# Side-chain substitutions in a minibinder for a bacterial glycine transferase

The target is a bacterial glycine transferase.

Target sequence: MKIGIMQPYFFPYLGYWQLMKAVDKYVVYDDVNYIKSGWINRNAVLVKGKRHNINVILIAASPNKLINQICVNTDERVQKKLFKTISEYYSKAPFYAQVKPILEKIIFSQEPNLARYLFESIKAVAAYLQIHTELMLSSQIAKDNSLKGYKKVIEISKVLGGTEYLNSFGGFDLYEPHRAEFLANGIVLRYLKMKEIVYPQFNNEFVPNLSIIDVMMFNSPEEIKKMLGDYTVINSEGQA

Starting minibinder: QIDEDEFDDLFEDFLNSLHNFDFDSDDDDGEEDFLDFVDFVDDLFDPLPDFFSKDFELFEQFERLLFLYQDFLDEQ

A model of the two together, with the target as the first chain:
């Protein structure tokens, strides 16, 4: 039983979906503190060959609040502006017609809770990408909610019957010092590292690390399925 | 815009700031100090995605900072 845990992100980069596909159960970490400068409510798309920021507008967001305690601004004029920005710049992309309905459904959602808003967006994109991994909210898992950090990850993994915890390599410094404690709880710790993946965009110069929106606009579902497997699994000290 | 040497310096400054941060919730200034620190980190992090737009390795370094930052915030 492989477990992955990550904060809800707004149309995250390809590696997020690689992790989701690589595990049996994927926990959307909605009961941790909000970070403004991360990917929870922001990302980037391609505009005139350059990275362009997109955001979900929030109401009274604060780092003192959990993600599931924050509300989305669901004013349709705000939502229309975001949708128009993306749709205008991608209108000539080869897969625009297939992606547009997904964007429309997600962006015009009237769900006021940020965590539920993002969870529904993640489910919709996962369905498009044919990712069948079981998705769940951390806040809905019966667990010791006083635990934090790596101990909370161990607790969630144990409650779900996990024998392997897979994290993006970005978590290596945070979790690797605690490998022995993971193992003492019956959990093998591993890391996923995305390979350098390049695909055609509108111009000759590739802009990497954009939202999954860009990937879906320029690649067929079949091409994306191959990309979702294009990673390395790292055990300890970078060994497979 | 941040070059690679400036990023390394900011990374070390960030880690030192996390290590030396002493938030005490039993006085009125504690919440203000925490929010000031978060504003500092957010200002530091805000331009980093643009710096990383052409570099897969630097993008991974930003993810490493985010995991450490999330852990810090959750522990406060």
């Amino acid at each position: 039983m492989k477990i992955g845990i990550m904060q809800p992100y707004f149309f995250p980069y390809l590696g997020y979906w690689q992790l989701m596909k690589a595990v049996d159960k994927y926990v959307v970490y909605d009961d941790v503190n909000y970070i403004k400068s991360g990917w929870i409510n922001r990302n980037a798309v391609l505009v005139k060959g350059k990275r362009h920021n997109i955001n979900v507008i929030l109401i009274a967001a604060s780092p003192n609040k959990l993600i599931n305690q924050i509300c989305v601004n669901t004013d349709e004029r705000v939502q229309k502006k975001l949708f128009k920005t993306i749709s205008e710049y991608y209108s000539k992309a080869p897969f625009y017609a297939q992606v547009k309905p997904i964007l429309e459904k997600i962006i015009f959602s009237q769900e006021p809770n940020l965590a539920r808003y993002l969870f529904e967006s993640i489910k919709a994109v996962a369905a498009y990408l044919q990712i069948h991994t079981e998705l769940m909210l951390s806040s809905q898992i019966a667990k010791d909610n006083s635990l934090k950090g790596y101990k909370k990850v161990i607790e969630i993994s144990k409650v779900l019957g996990g024998t392997e915890y897979l994290n993006s390599f970005g978590g290596f410094d945070l979790y690797e010092p605690h490998r022995a404690e993971f193992l003492a709880n019956g959990i093998v710790l591993r890391y996923l590292k995305m390979k350098e993946i390049v695909y055609p965009q509108f111009n000759n110069e590739f802009v990497p690390n954009l939202s999954i929106i860009d990937v879906m606009m320029f690649n067929s579902p079949e091409e994306i399925k191959k990309m979702l497997g294009d990673y390395t699994v790292i055990n300890s000290e970078g060994q497979a | 815009q941040i070059d690679e040497d400036e990023f390394d310096d900011l990374f070390e400054d960030f880690l030192n700031s996390l290590h030396n941060f002493d938030f005490d919730s039993d006085d009125d200034d504690g919440e203000e100090d925490f929010l000031d620190f978060v504003d500092f980190v957010d200002d530091l992090f805000d331009p980093l995605p643009d710096f990383f737009s052409k570099d897969f390795e630097l993008f991974e370094q930003f993810e490493r900072l985010l995991f450490l930052y999330q852990d810090f915030l959750d522990e406060q």

All structures and binding outcomes described here are computational predictions, and none comes from an assay.

## E75P

Binder residue E75, at the end of helix 3, lightly touches the target's K148 and G149. At first look, E75P is predicted to hurt binding severely. The mutant cannot be placed reliably on the target, perhaps because proline, lacking a backbone NH, distorts the helix end. The starting design remains the parent, the best design so far and the basis for the next mutant.

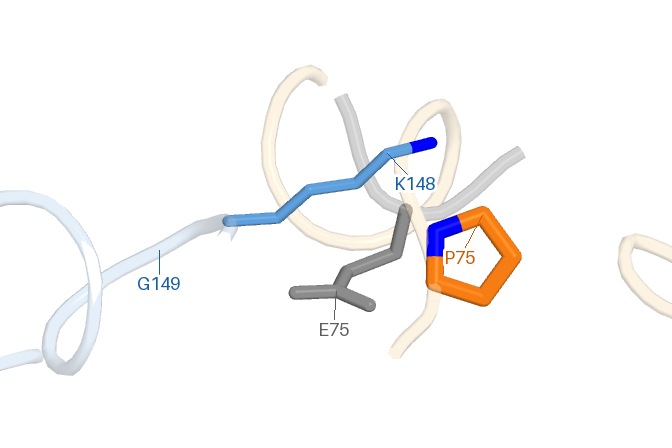
E75P overlaid on the parent's pose near target K148 and G149, with the old side chain gray, the new one orange and target residues blue. Only one of the repeated predictions is pictured each time, with dashes for its possible hydrogen bonds; a bond that most other predictions lack is treated as absent in the text.

## F56I

F56, in the binder loop before helix 3, rests against target E196 and P208. With F56I, predicted binding holds about steady. Isoleucine meets target M194 and K195 instead, suggesting that one nonpolar contact can stand in for another here. The parent keeps F56.

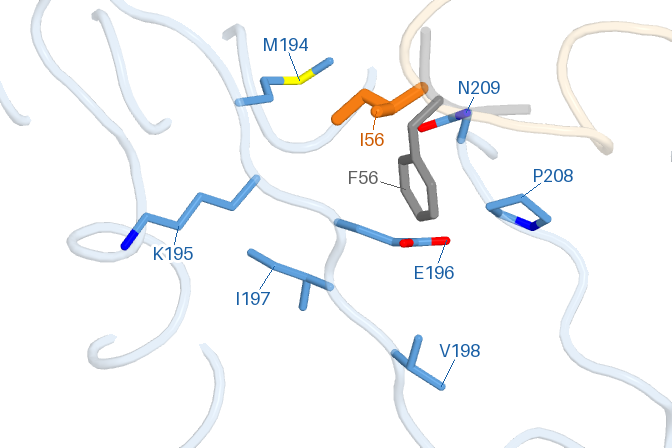
F56I with target M194 through V198, P208 and N209.

## D46E

In binder helix 2, D46 forms a salt bridge with target R42. The predicted affinity conferred by D46E far exceeds that of the parent. E46 engages R42 through a backbone hydrogen bond, while binder F45 eases off target S37. The extra methylene may let the helix settle better with its charge intact, though the contacts do not explain so large a gain. This mutant becomes the parent.

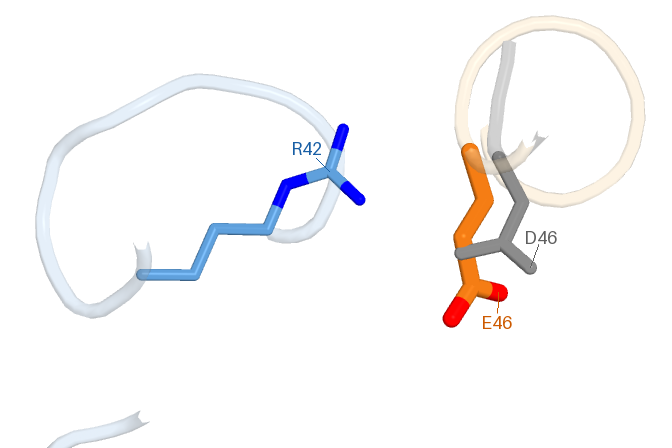
D46E beside target R42.

## E57N

The binder's loop residue E57 only grazes target K193. In the presence of E57N, modelled binding appears greatly diminished. Asparagine grazes K193 too, but the binder repositions: its D13, F14 and S17 reach target R42 or S37, while its L35 and V38 leave target P63. The negative charge may help orient the binder even without close contact. E57 stays.

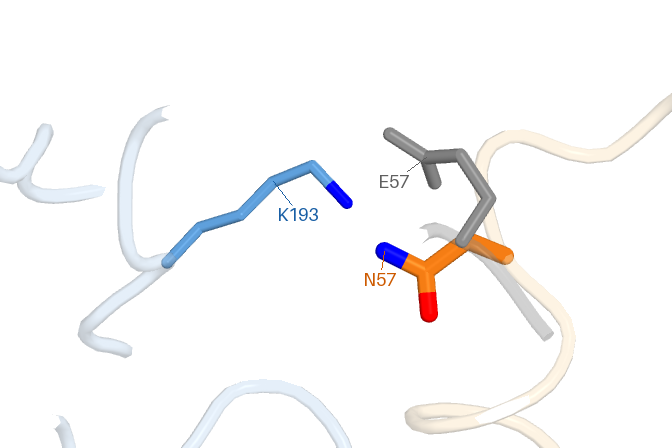
E57N beside target K193.

## V41F and R64K

Here V41F and R64K are examined together. Binder V41, in helix 2, has no lasting target contact, whereas R64, in helix 3, lies against target G170 and forms a salt bridge with D173. Predicted binding is sharply diminished by the pair.

F41 reaches target S37, and K64 lies against target F169 and G170 without the salt bridge. Either the lost ion pair or the added bulk could be responsible, and neither substitution is kept.

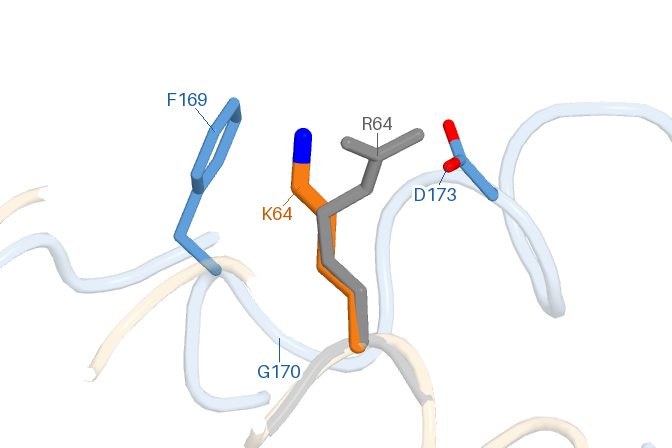
R64K with target F169, G170 and D173.

## P49L and L66N

Binder P49, in helix 2, sits against target W39, and L66, in helix 3, covers target G38. Together, P49L and L66N are predicted to render the binder much less sticky toward the target.

L49 still meets W39, but N66 only skims the target, and the salt bridge from binder D50 to target R51 disappears. Poorer packing and the lost ion pair are plausible causes, though this mutant cannot apportion them. The parent is unchanged.

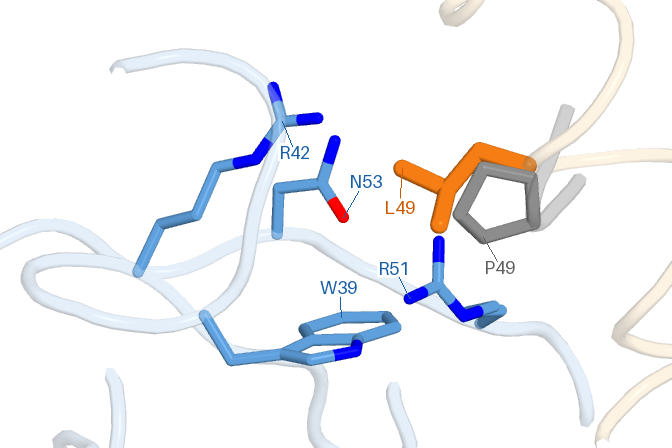
P49L with target W39, R42, R51 and N53.

## Q76R

The binder's last residue, Q76, has no consistent partner on the target. On a quick reading of the prediction, Q76R seems binding-neutral. Arginine brushes target N64 and K148, while binder E75 loses its packing against K148. The terminus is probably too loosely engaged to matter much, and Q76 is retained.

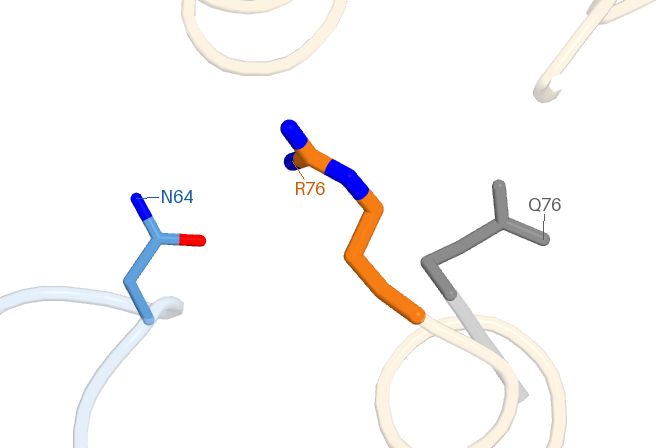
Q76R near target N64.

## Y69Q

Y69, in binder helix 3, leans on target I35. With Y69Q, predicted binding weakens drastically, and no reliable bound arrangement emerges. Flexible, polar glutamine is probably a poor replacement for a broad ring against an aliphatic side chain. The parent keeps Y69.

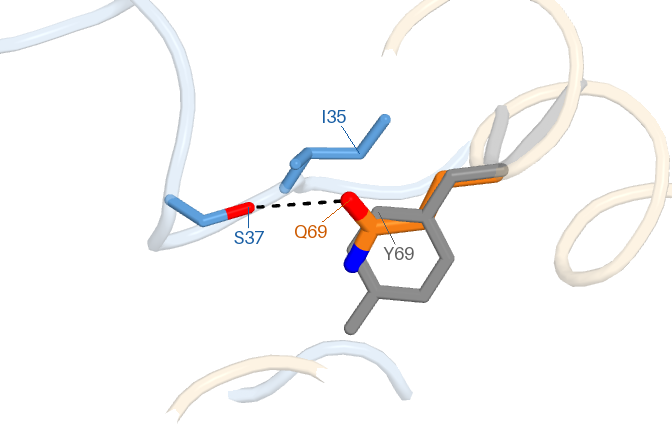
Y69Q with target I35 and S37.

## F45L

F45, in binder helix 2, makes only glancing contact with target S37 and R42. The computed affinity conferred by F45L roughly equals that of the parent. Leucine touches the same residues just as lightly, so the ring appears dispensable. The parent stays as it is.

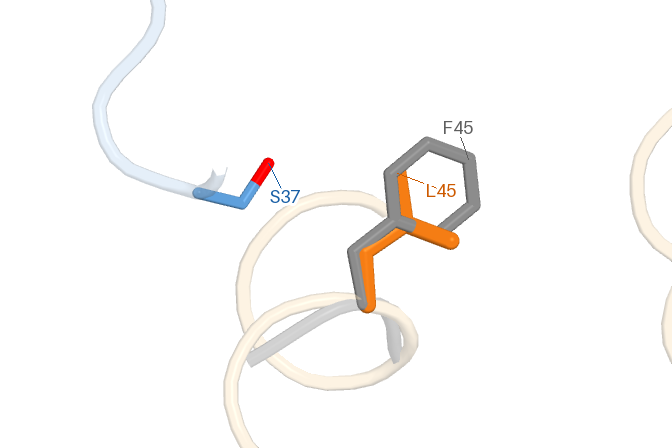
F45L near target S37.

## F45L and L68F

This mutant combines F45L, at the binder's light contact with target S37 and R42, with L68F in helix 3, where leucine just reaches target D173. In the presence of both, modelled binding appears enhanced.

L45 remains peripheral, but F68 lies against target D173 and L174. Since F45L alone is about neutral, the gain probably comes from the larger ring at position 68 covering more of the target's helix. Both substitutions pass into the parent.

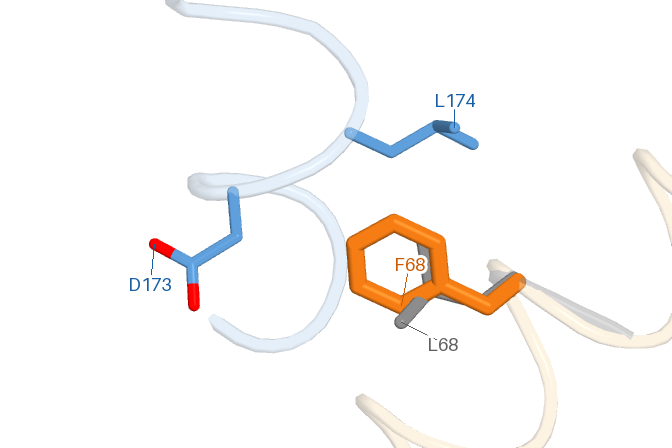
L68F with target D173 and L174.

## F34Q and L66V

The pair examined here is F34Q and L66V. Binder F34, in helix 2, rests on target P63 and N64, and binder L66 on target G38. Binding is predicted to be greatly diminished.

Q34 retains only a faint contact with N64, and V66 merely skirts target Y9, I35 and G38. Each substitution removes nonpolar surface, so either could account for the loss. Neither is carried forward.

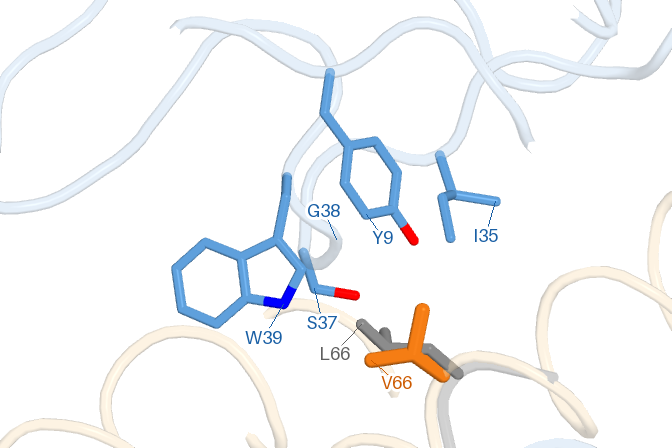
L66V with target Y9, I35, S37, G38 and W39.

## F52M

In the current parent, F52, at the end of helix 2, makes no sustained target contact. F52M renders the binder stickier toward the target in the prediction. Methionine only brushes target N209, which hardly explains the gain, although a flexible side chain might help the adjoining binder loop settle. The parent now carries M52.

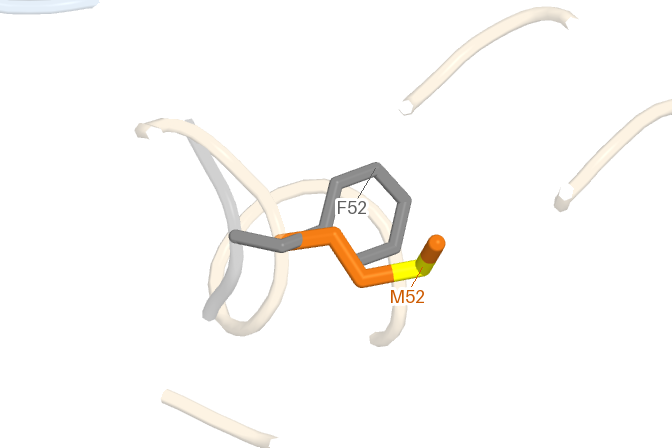
F52M, with no target residue close enough to be drawn.

## P49L

P49L now appears alone, replacing the binder proline that sits against target W39. At first look, it is predicted to hurt binding. Leucine preserves that contact, and new ones form elsewhere, but binder E46, F56 and E57 lose their respective interactions with target R42, F206 and K193. Proline may therefore set a local backbone shape that positions other residues. P49 stays.

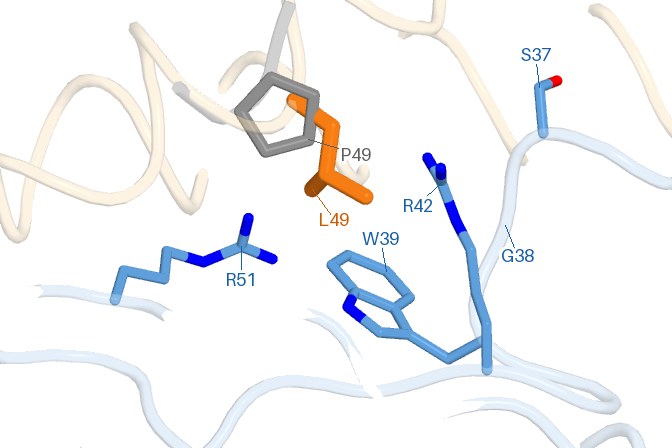
P49L with target S37, G38, W39, R42 and R51.

## V41F

Binder V41 still has no regular partner on the target. With V41F alone, predicted binding weakens greatly. The ring finds no steady partner either, and despite some new contacts elsewhere, binder F56 leaves target V198 and F206, and binder L58 leaves target N209.

The bulk may disturb how the binder's helices fit together, which could also contribute to the earlier loss alongside R64K. The parent keeps V41.

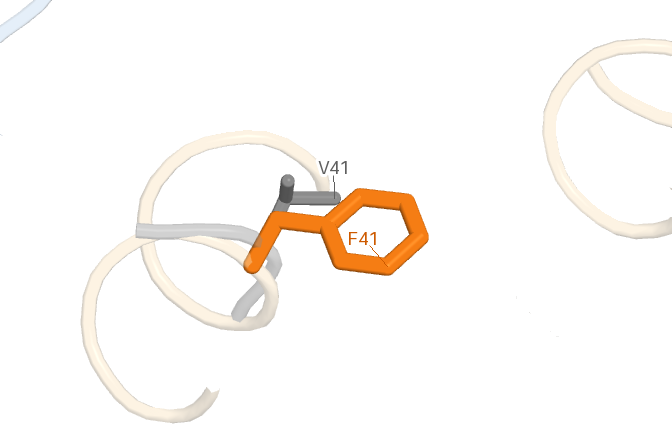
V41F, with no target residue near enough to be shown.

## L66N

L66N alone replaces the binder leucine covering target G38. The predicted affinity it confers trails far behind that of the parent. Asparagine only skims target I35, S37 and G38, and binder F56 and L58 again lose contacts.

Glycine leaves the target's backbone exposed, and leucine seems to have the reach and nonpolar surface to cover it. This reading also fits the loose contact made by the shorter valine. L66 is retained.

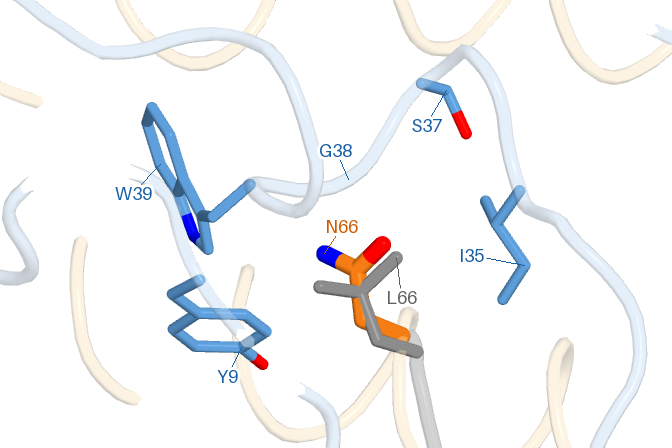
L66N with target Y9, I35, S37, G38 and W39.

## E31L and E46F

In binder helix 2, E31 hydrogen-bonds to target N64, and E46 has a backbone hydrogen bond with target R42. In the presence of E31L and E46F, computed binding appears severely diminished. The mutant has no dependable placement, so its contacts cannot explain the result. Nonpolar side chains may suit these polar sites poorly, but the two effects cannot be separated. Both glutamates stay.

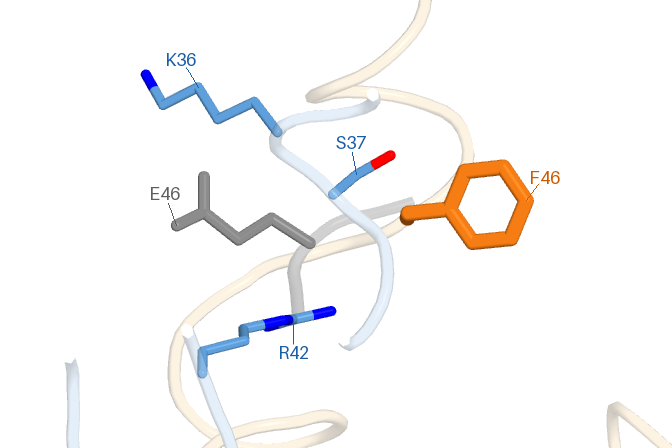
E46F overlaid on the parent's pose, with target K36, S37 and R42.

## E46Y and L66V

Here E46Y and L66V are examined, altering the binder's contacts with target R42 and G38, respectively. Predicted binding is strongly diminished by the combination.

Y46 keeps the backbone hydrogen bond, lies against target K36 and R42, and hydrogen-bonds to target N55, while V66 still meets G38. These local contacts do not explain the loss. Possible causes include the missing negative charge beside R42, valine's smaller surface, and the release of target N209 by binder D55 and L58. Neither substitution is kept.

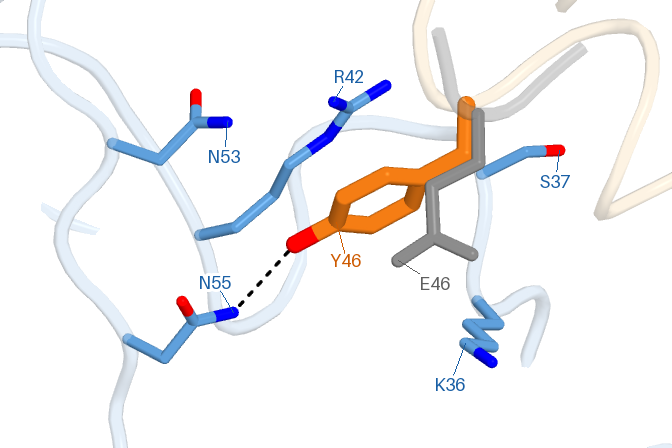
E46Y with target K36, S37, R42, N53 and N55.

## The resulting design

The best design overall carries F45L, D46E, F52M and L68F. It is predicted to bind far better than the starting design, through a confidently modelled interface.

Final sequence: QIDEDEFDDLFEDFLNSLHNFDFDSDDDDGEEDFLDFVDFVDDLLEPLPDFMSKDFELFEQFERLLFFYQDFLDEQ

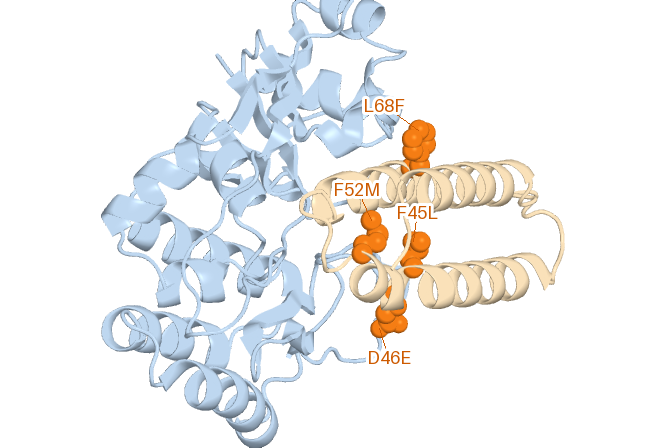
The final complex, with the target pale blue, the binder pale orange and side chains that differ from the start as orange spheres.

## What this target wants from a binder

Along binder helix 3, the predictions favor substantial nonpolar surfaces: leucine at 66 over target G38, tyrosine at 69 against target I35, and phenylalanine at 68 against target D173 and L174. Binder F59, F62 and F67 extend this packing, and E60, E63, R64, Q70 and D74 add polar interactions, although no mutant isolates their contributions.

Along helix 2 and the following loop, the predictions favor glutamate at 46 near target R42, proline at 49 against target W39, methionine at 52, and glutamate at 57 near target K193. Binder positions 45, 56 and 76 each tolerate the one alternative tried.

The predictions disfavor polar amides at binder positions 66 and 69, asparagine at 57, leucine at 49, a bulky ring at 41, and proline at 75. Aromatic residues at 46 also fare poorly, though only tested alongside other substitutions. Little contact with the target does not make a position safe to change, since substitutions at 41, 57 and 75 all bring large predicted losses.